Researcher: The target is a bacterial acyl carrier protein: MEIKDQVRAFITSNFYVADPATLSDDVSLLDRGIIDSTGVLEVIFFIEETFGIKVEDSEMLPDNLDSIDRISNFITRKLA

The starting nanobody, numbered sequentially, is: QVQLQESGGGLVQAGGSLRLSCVASGRIDSSDLMVWFRQAPGKERKFVAAIMGGSTRYAESVKGRFTISRDNAKNTVHLQMNSLKPEDTAVYYCHSKLRETGGRYWGKGTQVTVSS

Computed backbone of the complex, before any changes:
């Protein structure tokens, strides 16, 4: 299963998404209200548990975490 | 439905220690997210510490002083608070999200007051 597919599955199964078919990979998860500050913690723990990555506090940024694309790209960079 | 009950708060001198407990009415699994938040008067609720699986995370202001731990046999999460400062004065809330059900629960809070 590709990283993006795993990220999407995590988002749609762990948060309320009114219409998963319209949730594109580049949509802001924070602006759509899909995740909040507690949800950021869940995403971080998902990343660490699923991919064996350590996420530093300095890396907890919207550029890394605020869409399926950004989360997937962040994971890919950390695994490289 | 899960209910969370915090205990262990109180009045303590700066430099002292307290151990908070959060007991759940239902079973807590190691995969469940457990979080401590705190809220000082007139301030927004702030993250303190979290545990999920084998991973923990702490707010910068408490790193090295506070330790979150889980006792799954007792359905309990603890927050050991050492080297307490007056700035730690707040109501401490336990929050959980159960992985299997997605259910989210909050405790009613326990007061911690640190005097100089």
């Amino acid at each position: 299963m590709e990283i993006k597919d795993q990220v999407r599955a995590f988002i749609t199964s762990n948060f309320y998404v009114a219409d998963p078919a319209t949730l594109s990979d580049d949509v802001s998860l924070l602006d759509r209200g899909i995740i909040d500050s507690t949800g950021v913690l869940e995403v971080i723990f998902f990343i660490e548990e699923t991919f064996g990555i350590k996420v530093e506090d300095s890396e907890m940024l919207p550029d890394n975490l605020d869409s399926i694309d950004r989360i997937s790209n962040f994971i890919t960079r950390k695994l490289a | 439905q899960v209910q969370l009950q915090e205990s262990g708060g109180g009045l303590v001198q700066a430099g002292g220690s307290l151990r908070l407990s959060c007991v759940a009415s239902g079973r807590i699994d190691s995969s469940d997210l457990m979080v401590w938040f705190r809220q000082a008067p007139g301030k927004e609720r702030k993250f303190v510490a979290a545990i999920m699986g084998g991973s923990t995370r702490y707010a910068e202001s408490v790193k090295g002083r506070f330790t979150i731990s889980r006792d799954n046999a007792k359905n309990t999460v603890h927050l050991q608070m050492n080297s307490l400062k007056p700035e730690d004065t707040a109501v401490y809330y336990c929050h959980s999200k159960l992985r299997e059900t997605g259910g989210r629960y909050w405790g009613k809070g326990t007061q911690v007051t640190v005097s100089s």

Modeller: Every structure and binding effect here is computed rather than measured.

Researcher: What happens with V35P, A50P, S55D and R57I in the binder?

Modeller: They are predicted to diminish binding sharply, leaving no reliable pose. Binder Ala50, Ser55 and Arg57 originally lie against target Phe45, and Arg57 also forms salt bridges with target Glu48 and Asp57. Isoleucine cannot make those bridges, and prolines may distort the binder's strands, but the four effects cannot be separated.

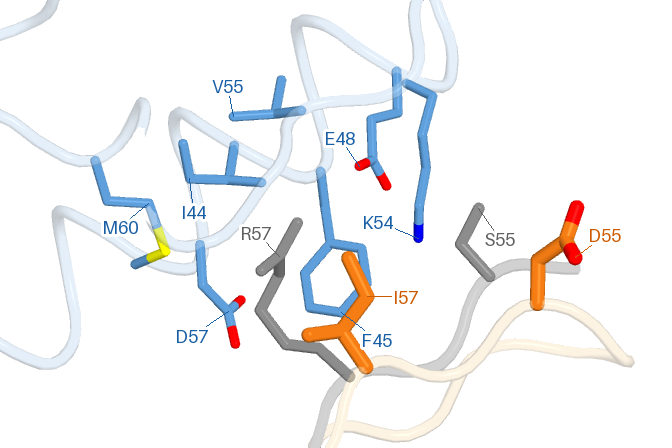
R57I and S55D, overlaid on the earlier pose near target Phe45, Glu48 and Asp57, with old side chains gray, new ones orange and target residues blue. Each close-up shows one of several predicted models, with close polar atoms joined by dashes; the text follows the consensus of the predictions, so the two can differ.

Researcher: How about L33Y, R57M and R99N?

Modeller: This variant is far inferior by the score, and its placement is uncertain. Methionine at binder position 57 is long but has no charge for the target's acids. Tyrosine may also be too bulky where binder Leu33, in CDR1, meets target Glu42 and Phe45.

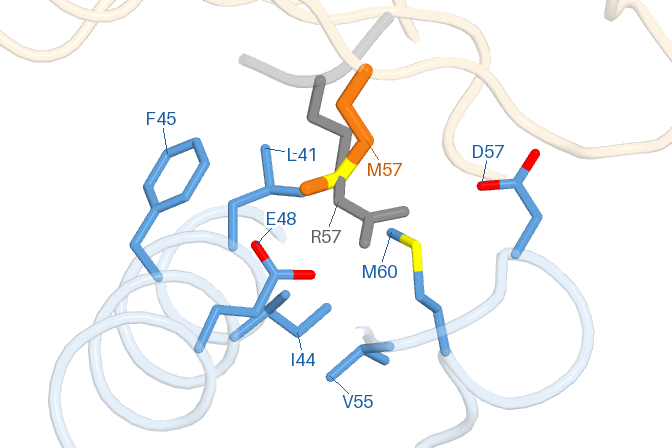
R57M beside target Phe45, Glu48 and Asp57.

Researcher: And S55E, R57F and R99N?

Modeller: The variant is predicted to bind much worse, with no dependable pose. In the binder's CDR2, it removes Arg57's positive charge and adds a negative one nearby, which probably suits this acidic part of the target poorly.

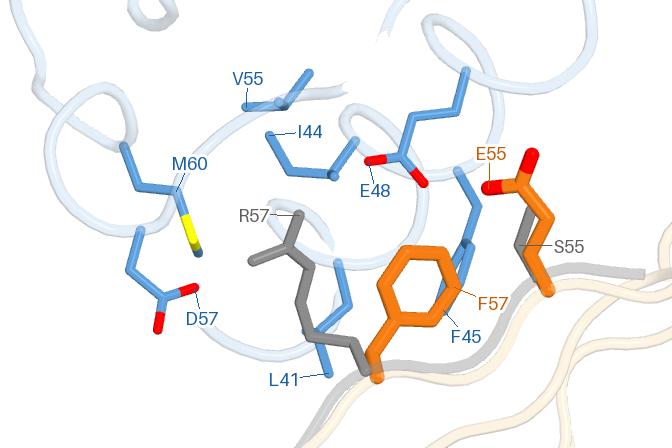
R57F and S55E, overlaid on the earlier pose near target Phe45, Glu48 and Asp57.

Researcher: What do L33A, A50S and K97G do?

Modeller: Predicted binding drops steeply, and the model cannot settle on a complex. Binder Lys97, in CDR3, pairs with target Glu42 and hydrogen-bonds to the backbone of target Asn14. Glycine offers no side chain for either, while the other mutations reduce the nonpolar surface facing target Phase45's ring.

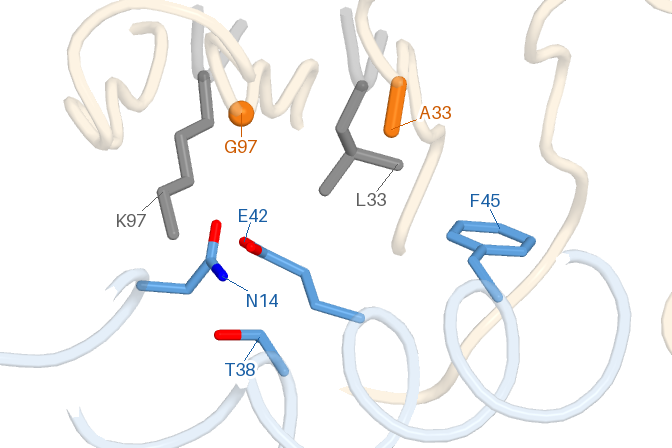
K97G and L33A near target Asn14, Glu42 and Phe45.

Researcher: What about M52L, G53N and G102R?

Modeller: They are predicted to boost binding, so this variant becomes the incumbent. Binder Gly102 has no stable contact, whereas Arg102 hydrogen-bonds to the backbone of target Ser13 and rests on target Phe15. Binder Leu52 keeps methionine's contact with target Phe45, and binder Asn53 just grazes target Glu49. The added reach of CDR3 is a plausible cause, though it is not isolated.

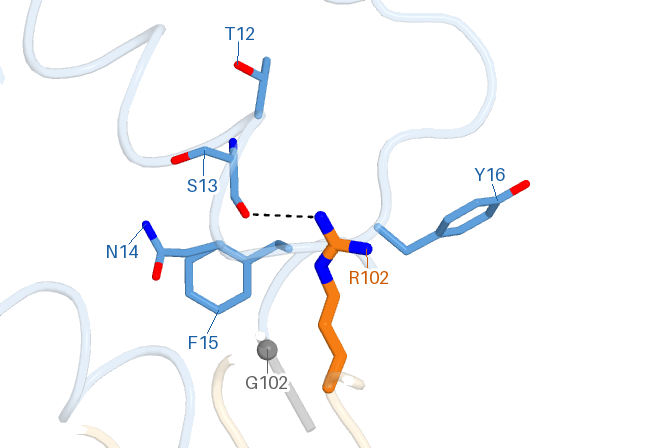
G102R beside target Ser13, Asn14 and Phe15.

Researcher: How do K97D and R102P fare on that background?

Modeller: They are far inferior by the score. Binder Asp97 puts a negative charge beside target Glu42, replacing a salt bridge with likely repulsion, and Pro102 loses the contacts with target Ser13 and Phe15. Binder Arg99 picks up a bridge to Glu42, apparently without making up the loss.

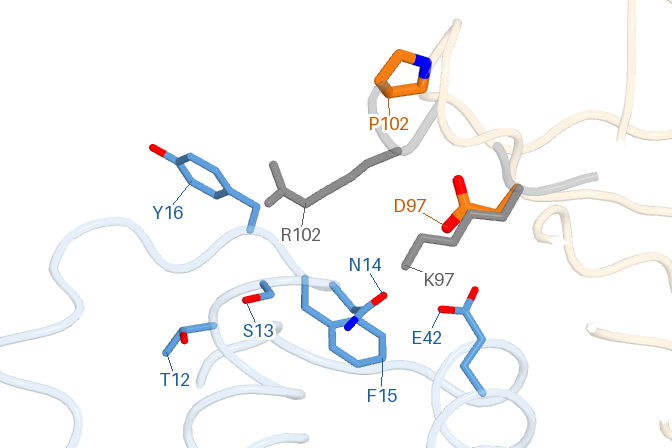
K97D and R102P near target Ser13, Phe15 and Glu42.

Researcher: What about R57A with R102W?

Modeller: The pair is predicted to diminish binding greatly, and no convincing pose emerges. Alanine gives up binder Arg57's salt bridges, its hydrogen bond to the backbone of target Val55, and its packing against target Ile44 and Phe45. Tryptophan at 102 may contribute too.

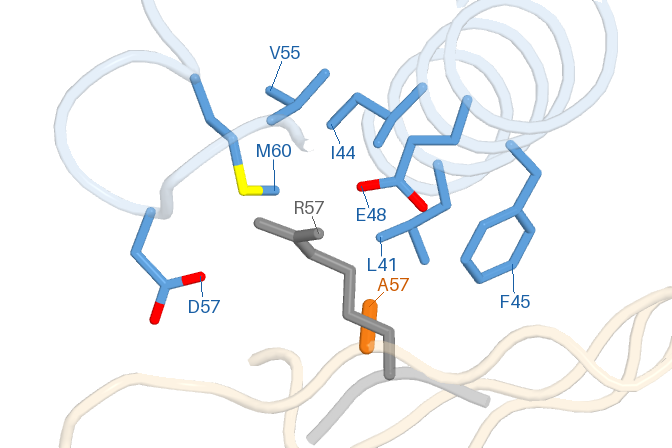
R57A near target Ile44, Phe45, Glu48, Val55 and Asp57.

Researcher: And L33D, L52Q, R102T and R104K?

Modeller: This variant is predicted to bind far worse and cannot be placed reliably. Two binder leucines turn polar, with Asp33 likely facing target Glu42. The incumbent's Arg104 bridges target Asp36 and Glu42 and hydrogen-bonds to target Thr38; whether lysine could substitute is unclear among so many changes.

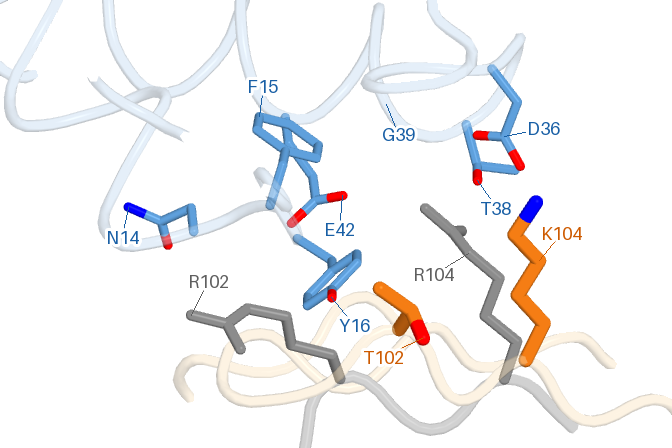
R104K and R102T, overlaid on the earlier pose near target Phe15, Asp36, Thr38 and Glu42.

Researcher: What comes of S55G and R104H?

Modeller: The variant is superior by the score, and both mutations carry forward. Binder His104 trades arginine's salt bridges and its bond to target Thr38 for a hydrogen bond to target Asp36, and binder Gly55 only brushes target Phe45. Meanwhile, binder Leu33 gains contact with target Thr38, and binder Leu52 with target Glu42. Smaller side chains may let the surfaces settle closer together.

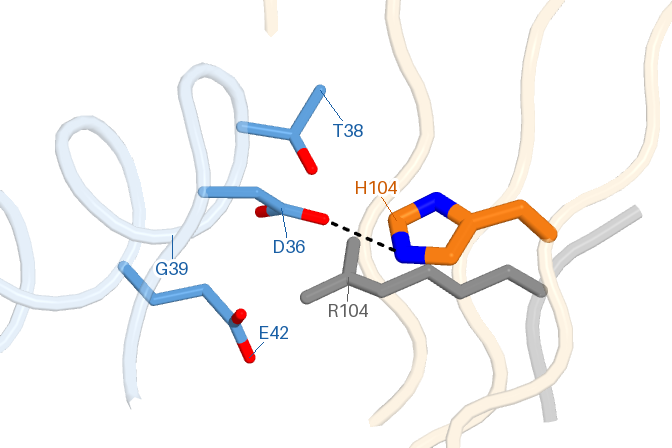
R104H beside target Asp36, Thr38 and Glu42.

Researcher: How about V35L, L52R and T56I?

Modeller: These are predicted to diminish binding. Binder Arg52 stays on target Phase45's ring and gains a salt bridge to target Glu49, but Leu35 sits more loosely against target Leu41 than valine does. Binder Ile56, like threonine, hardly reaches the target. Binder Leu33 also loses target Thr38, and Arg102 loses target Tyr16, so poorer fit may outweigh the new charge pair.

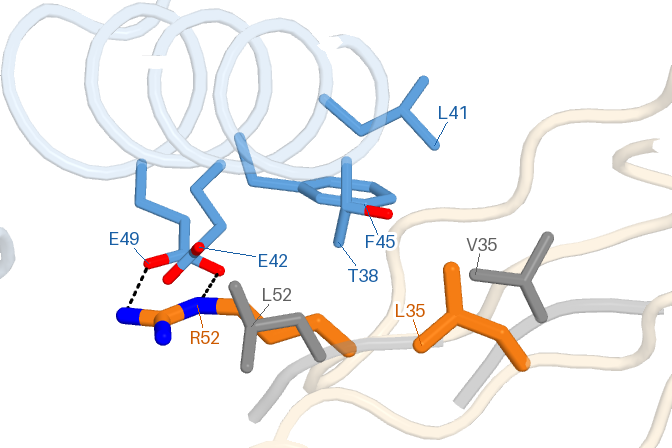
L52R and V35L near target Leu41, Phe45 and Glu49.

Researcher: What do L52S and N53Q give?

Modeller: They give a variant predicted to bind much worse, with no trustworthy pose. Binder Leu52 covers target Glu42 and Phe45, while Asn53 is only marginally in contact. That makes the small, polar serine the likelier culprit.

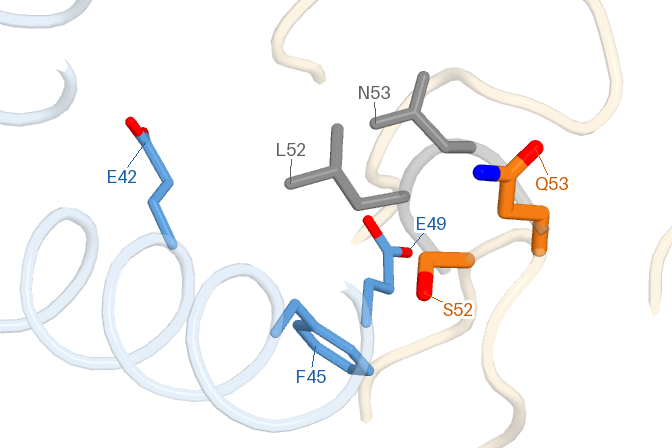
L52S and N53Q near target Glu42, Phe45 and Glu49.

Researcher: And L33S, L52E and R102L?

Modeller: By the score they are far inferior, and the docking is uncertain. Both binder leucines touching target Phe45 become polar, and Glu52 would bring negative charge near target Glu42. Leucine may also fail to reproduce binder Arg102's packing against target Phe15 and Tyr16.

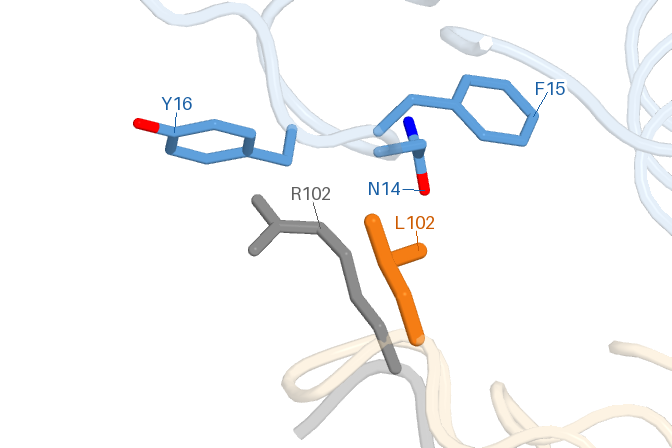
R102L, overlaid on the earlier pose near target Phe15 and Tyr16.

Researcher: What about A50R, L52F, G55F and R57N?

Modeller: Predicted binding falls a long way, with no credible pose. Three bulkier binder side chains probably crowd target Phe45, while asparagine cannot supply binder Arg57's salt bridges.

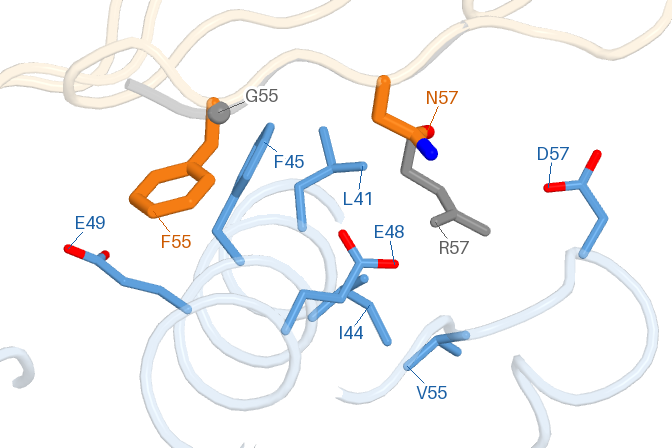
R57N and G55F, overlaid on the earlier pose near target Phe45, Glu48 and Asp57.

Researcher: How do D29Y, K97R, L98Q and E100R turn out?

Modeller: They are predicted to boost binding, and all four enter the incumbent. Binder Arg97 keeps the salt bridge to target Glu42 and adds a hydrogen bond to the backbone of target Asn14, which lysine lacks in the preceding incumbent. The other three positions make no lasting contact before or after. Removing two acids and adding a positive charge may still help against an acidic target, so Arg97 cannot take sole credit.

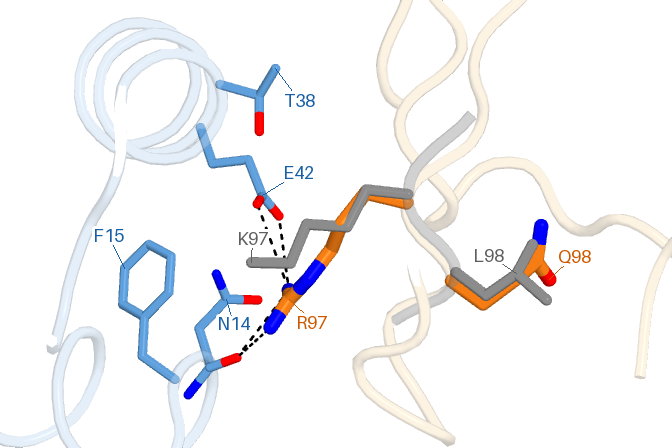
K97R and L98Q near target Asn14 and Glu42.

Researcher: What happens with L52M and R57L?

Modeller: This variant is predicted to bind worse. Binder Met52 keeps leucine's contacts, and Leu57 still lies against target Ile44 and Phe45. However, the salt bridges to target Glu48 and Asp57 and the hydrogen bond to target Val55 disappear. That suggests packing alone cannot replace arginine's charged tip.

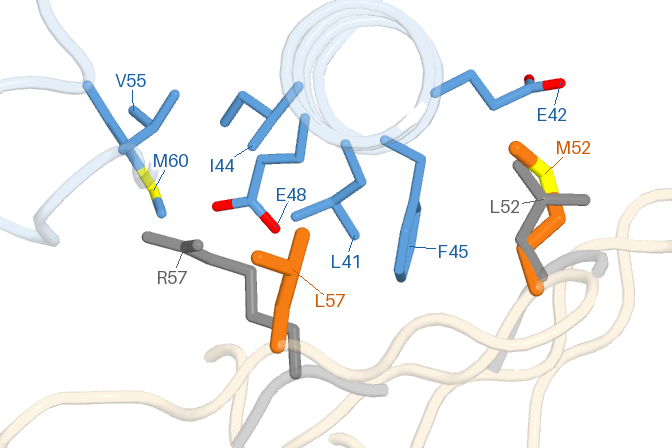
R57L and L52M near target Ile44, Phe45, Glu48 and Val55.

Researcher: And R97K, R99K, R102G and G103R?

Modeller: The result is inferior by the score. Binder Lys97 retains the bridge to target Glu42 but loses the backbone bond to target Asn14, while Lys99 preserves its own bond to Asn14. Binder Gly102 gives up target Phe15 and Tyr16, and Arg103 finds no steady partner. Net charge is unchanged, so where the arginines sit seems to matter.

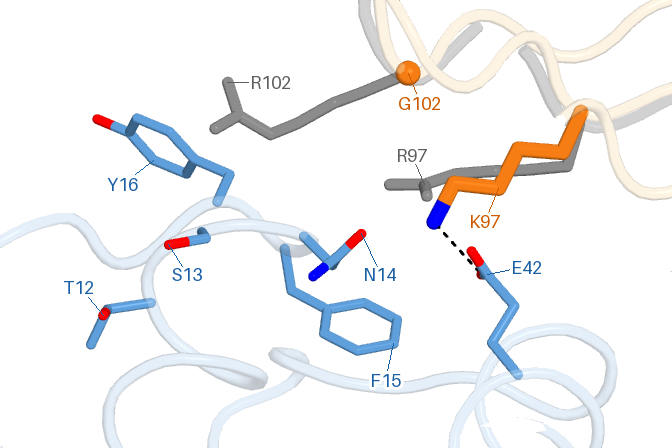
R97K and R102G near target Asn14, Phe15, Tyr16 and Glu42.

Researcher: How about L33R, V35L and R102Y?

Modeller: They are predicted to diminish binding severely, leaving the pose undetermined. Binder Leu33 fits against target Thr38, Glu42 and Phe45, where arginine may be too long and polar despite the nearby acid. The other two mutations could share the blame.

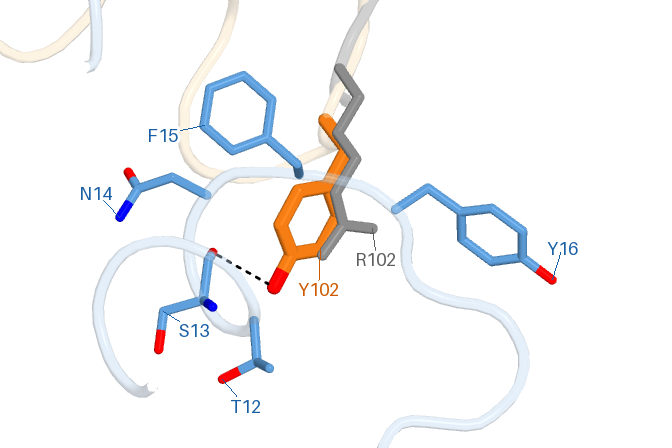
R102Y beside target Phe15 and Tyr16.

Researcher: What about L33D with R102T?

Modeller: That pair is predicted to bind far worse, without a reliable pose. Binder Asp33 would replace nonpolar packing with a negative charge next to target Glu42, and Thr102 is probably too short to cover target Phe15 and Tyr16.

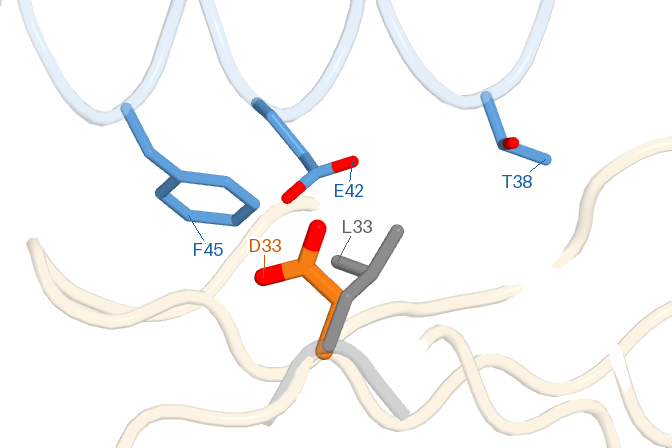
L33D, overlaid on the earlier pose near target Thr38, Glu42 and Phe45.

Researcher: Which design is best overall?

Modeller: It is the incumbent carrying D29Y, M52L, G53N, S55G, K97R, L98Q, E100R, G102R and R104H. It is predicted to bind far better than the start, with moderate confidence in the interface.

Its sequence is: QVQLQESGGGLVQAGGSLRLSCVASGRIYSSDLMVWFRQAPGKERKFVAAILNGGTRYAESVKGRFTISRDNAKNTVHLQMNSLKPEDTAVYYCHSRQRRTRGHYWGKGTQVTVSS

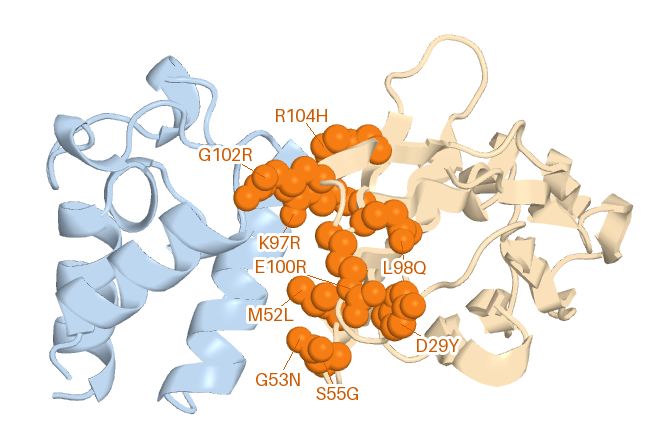
The final complex, with the target pale blue, the binder pale orange and side chains that differ from the start as orange spheres.

Researcher: So what does this target want from a binder?

Modeller: The predictions favor a snug nonpolar patch flanked by well-placed arginines. Binder Leu33, Ala50 and Leu52 cover target Phe45, while framework Phe37 and Phe47 meet target Thr38 and Leu41. Binder Arg57 pairs with target Glu48 and Asp57, and Arg97 with target Glu42; both also hydrogen-bond to the target's backbone. Binder Arg102 lies against target Phe15 and Tyr16, and Arg99 and Asn53 add hydrogen bonds to target Asn14 and Glu49, respectively.

The predictions argue against replacing binder Leu33 or Arg57, putting acids at binder positions 33, 52 or 97, and either crowding target Phe45 or leaving it uncovered. Extra salt bridges do not guarantee a better score. Since every variant combines mutations, these preferences for individual positions remain inferences.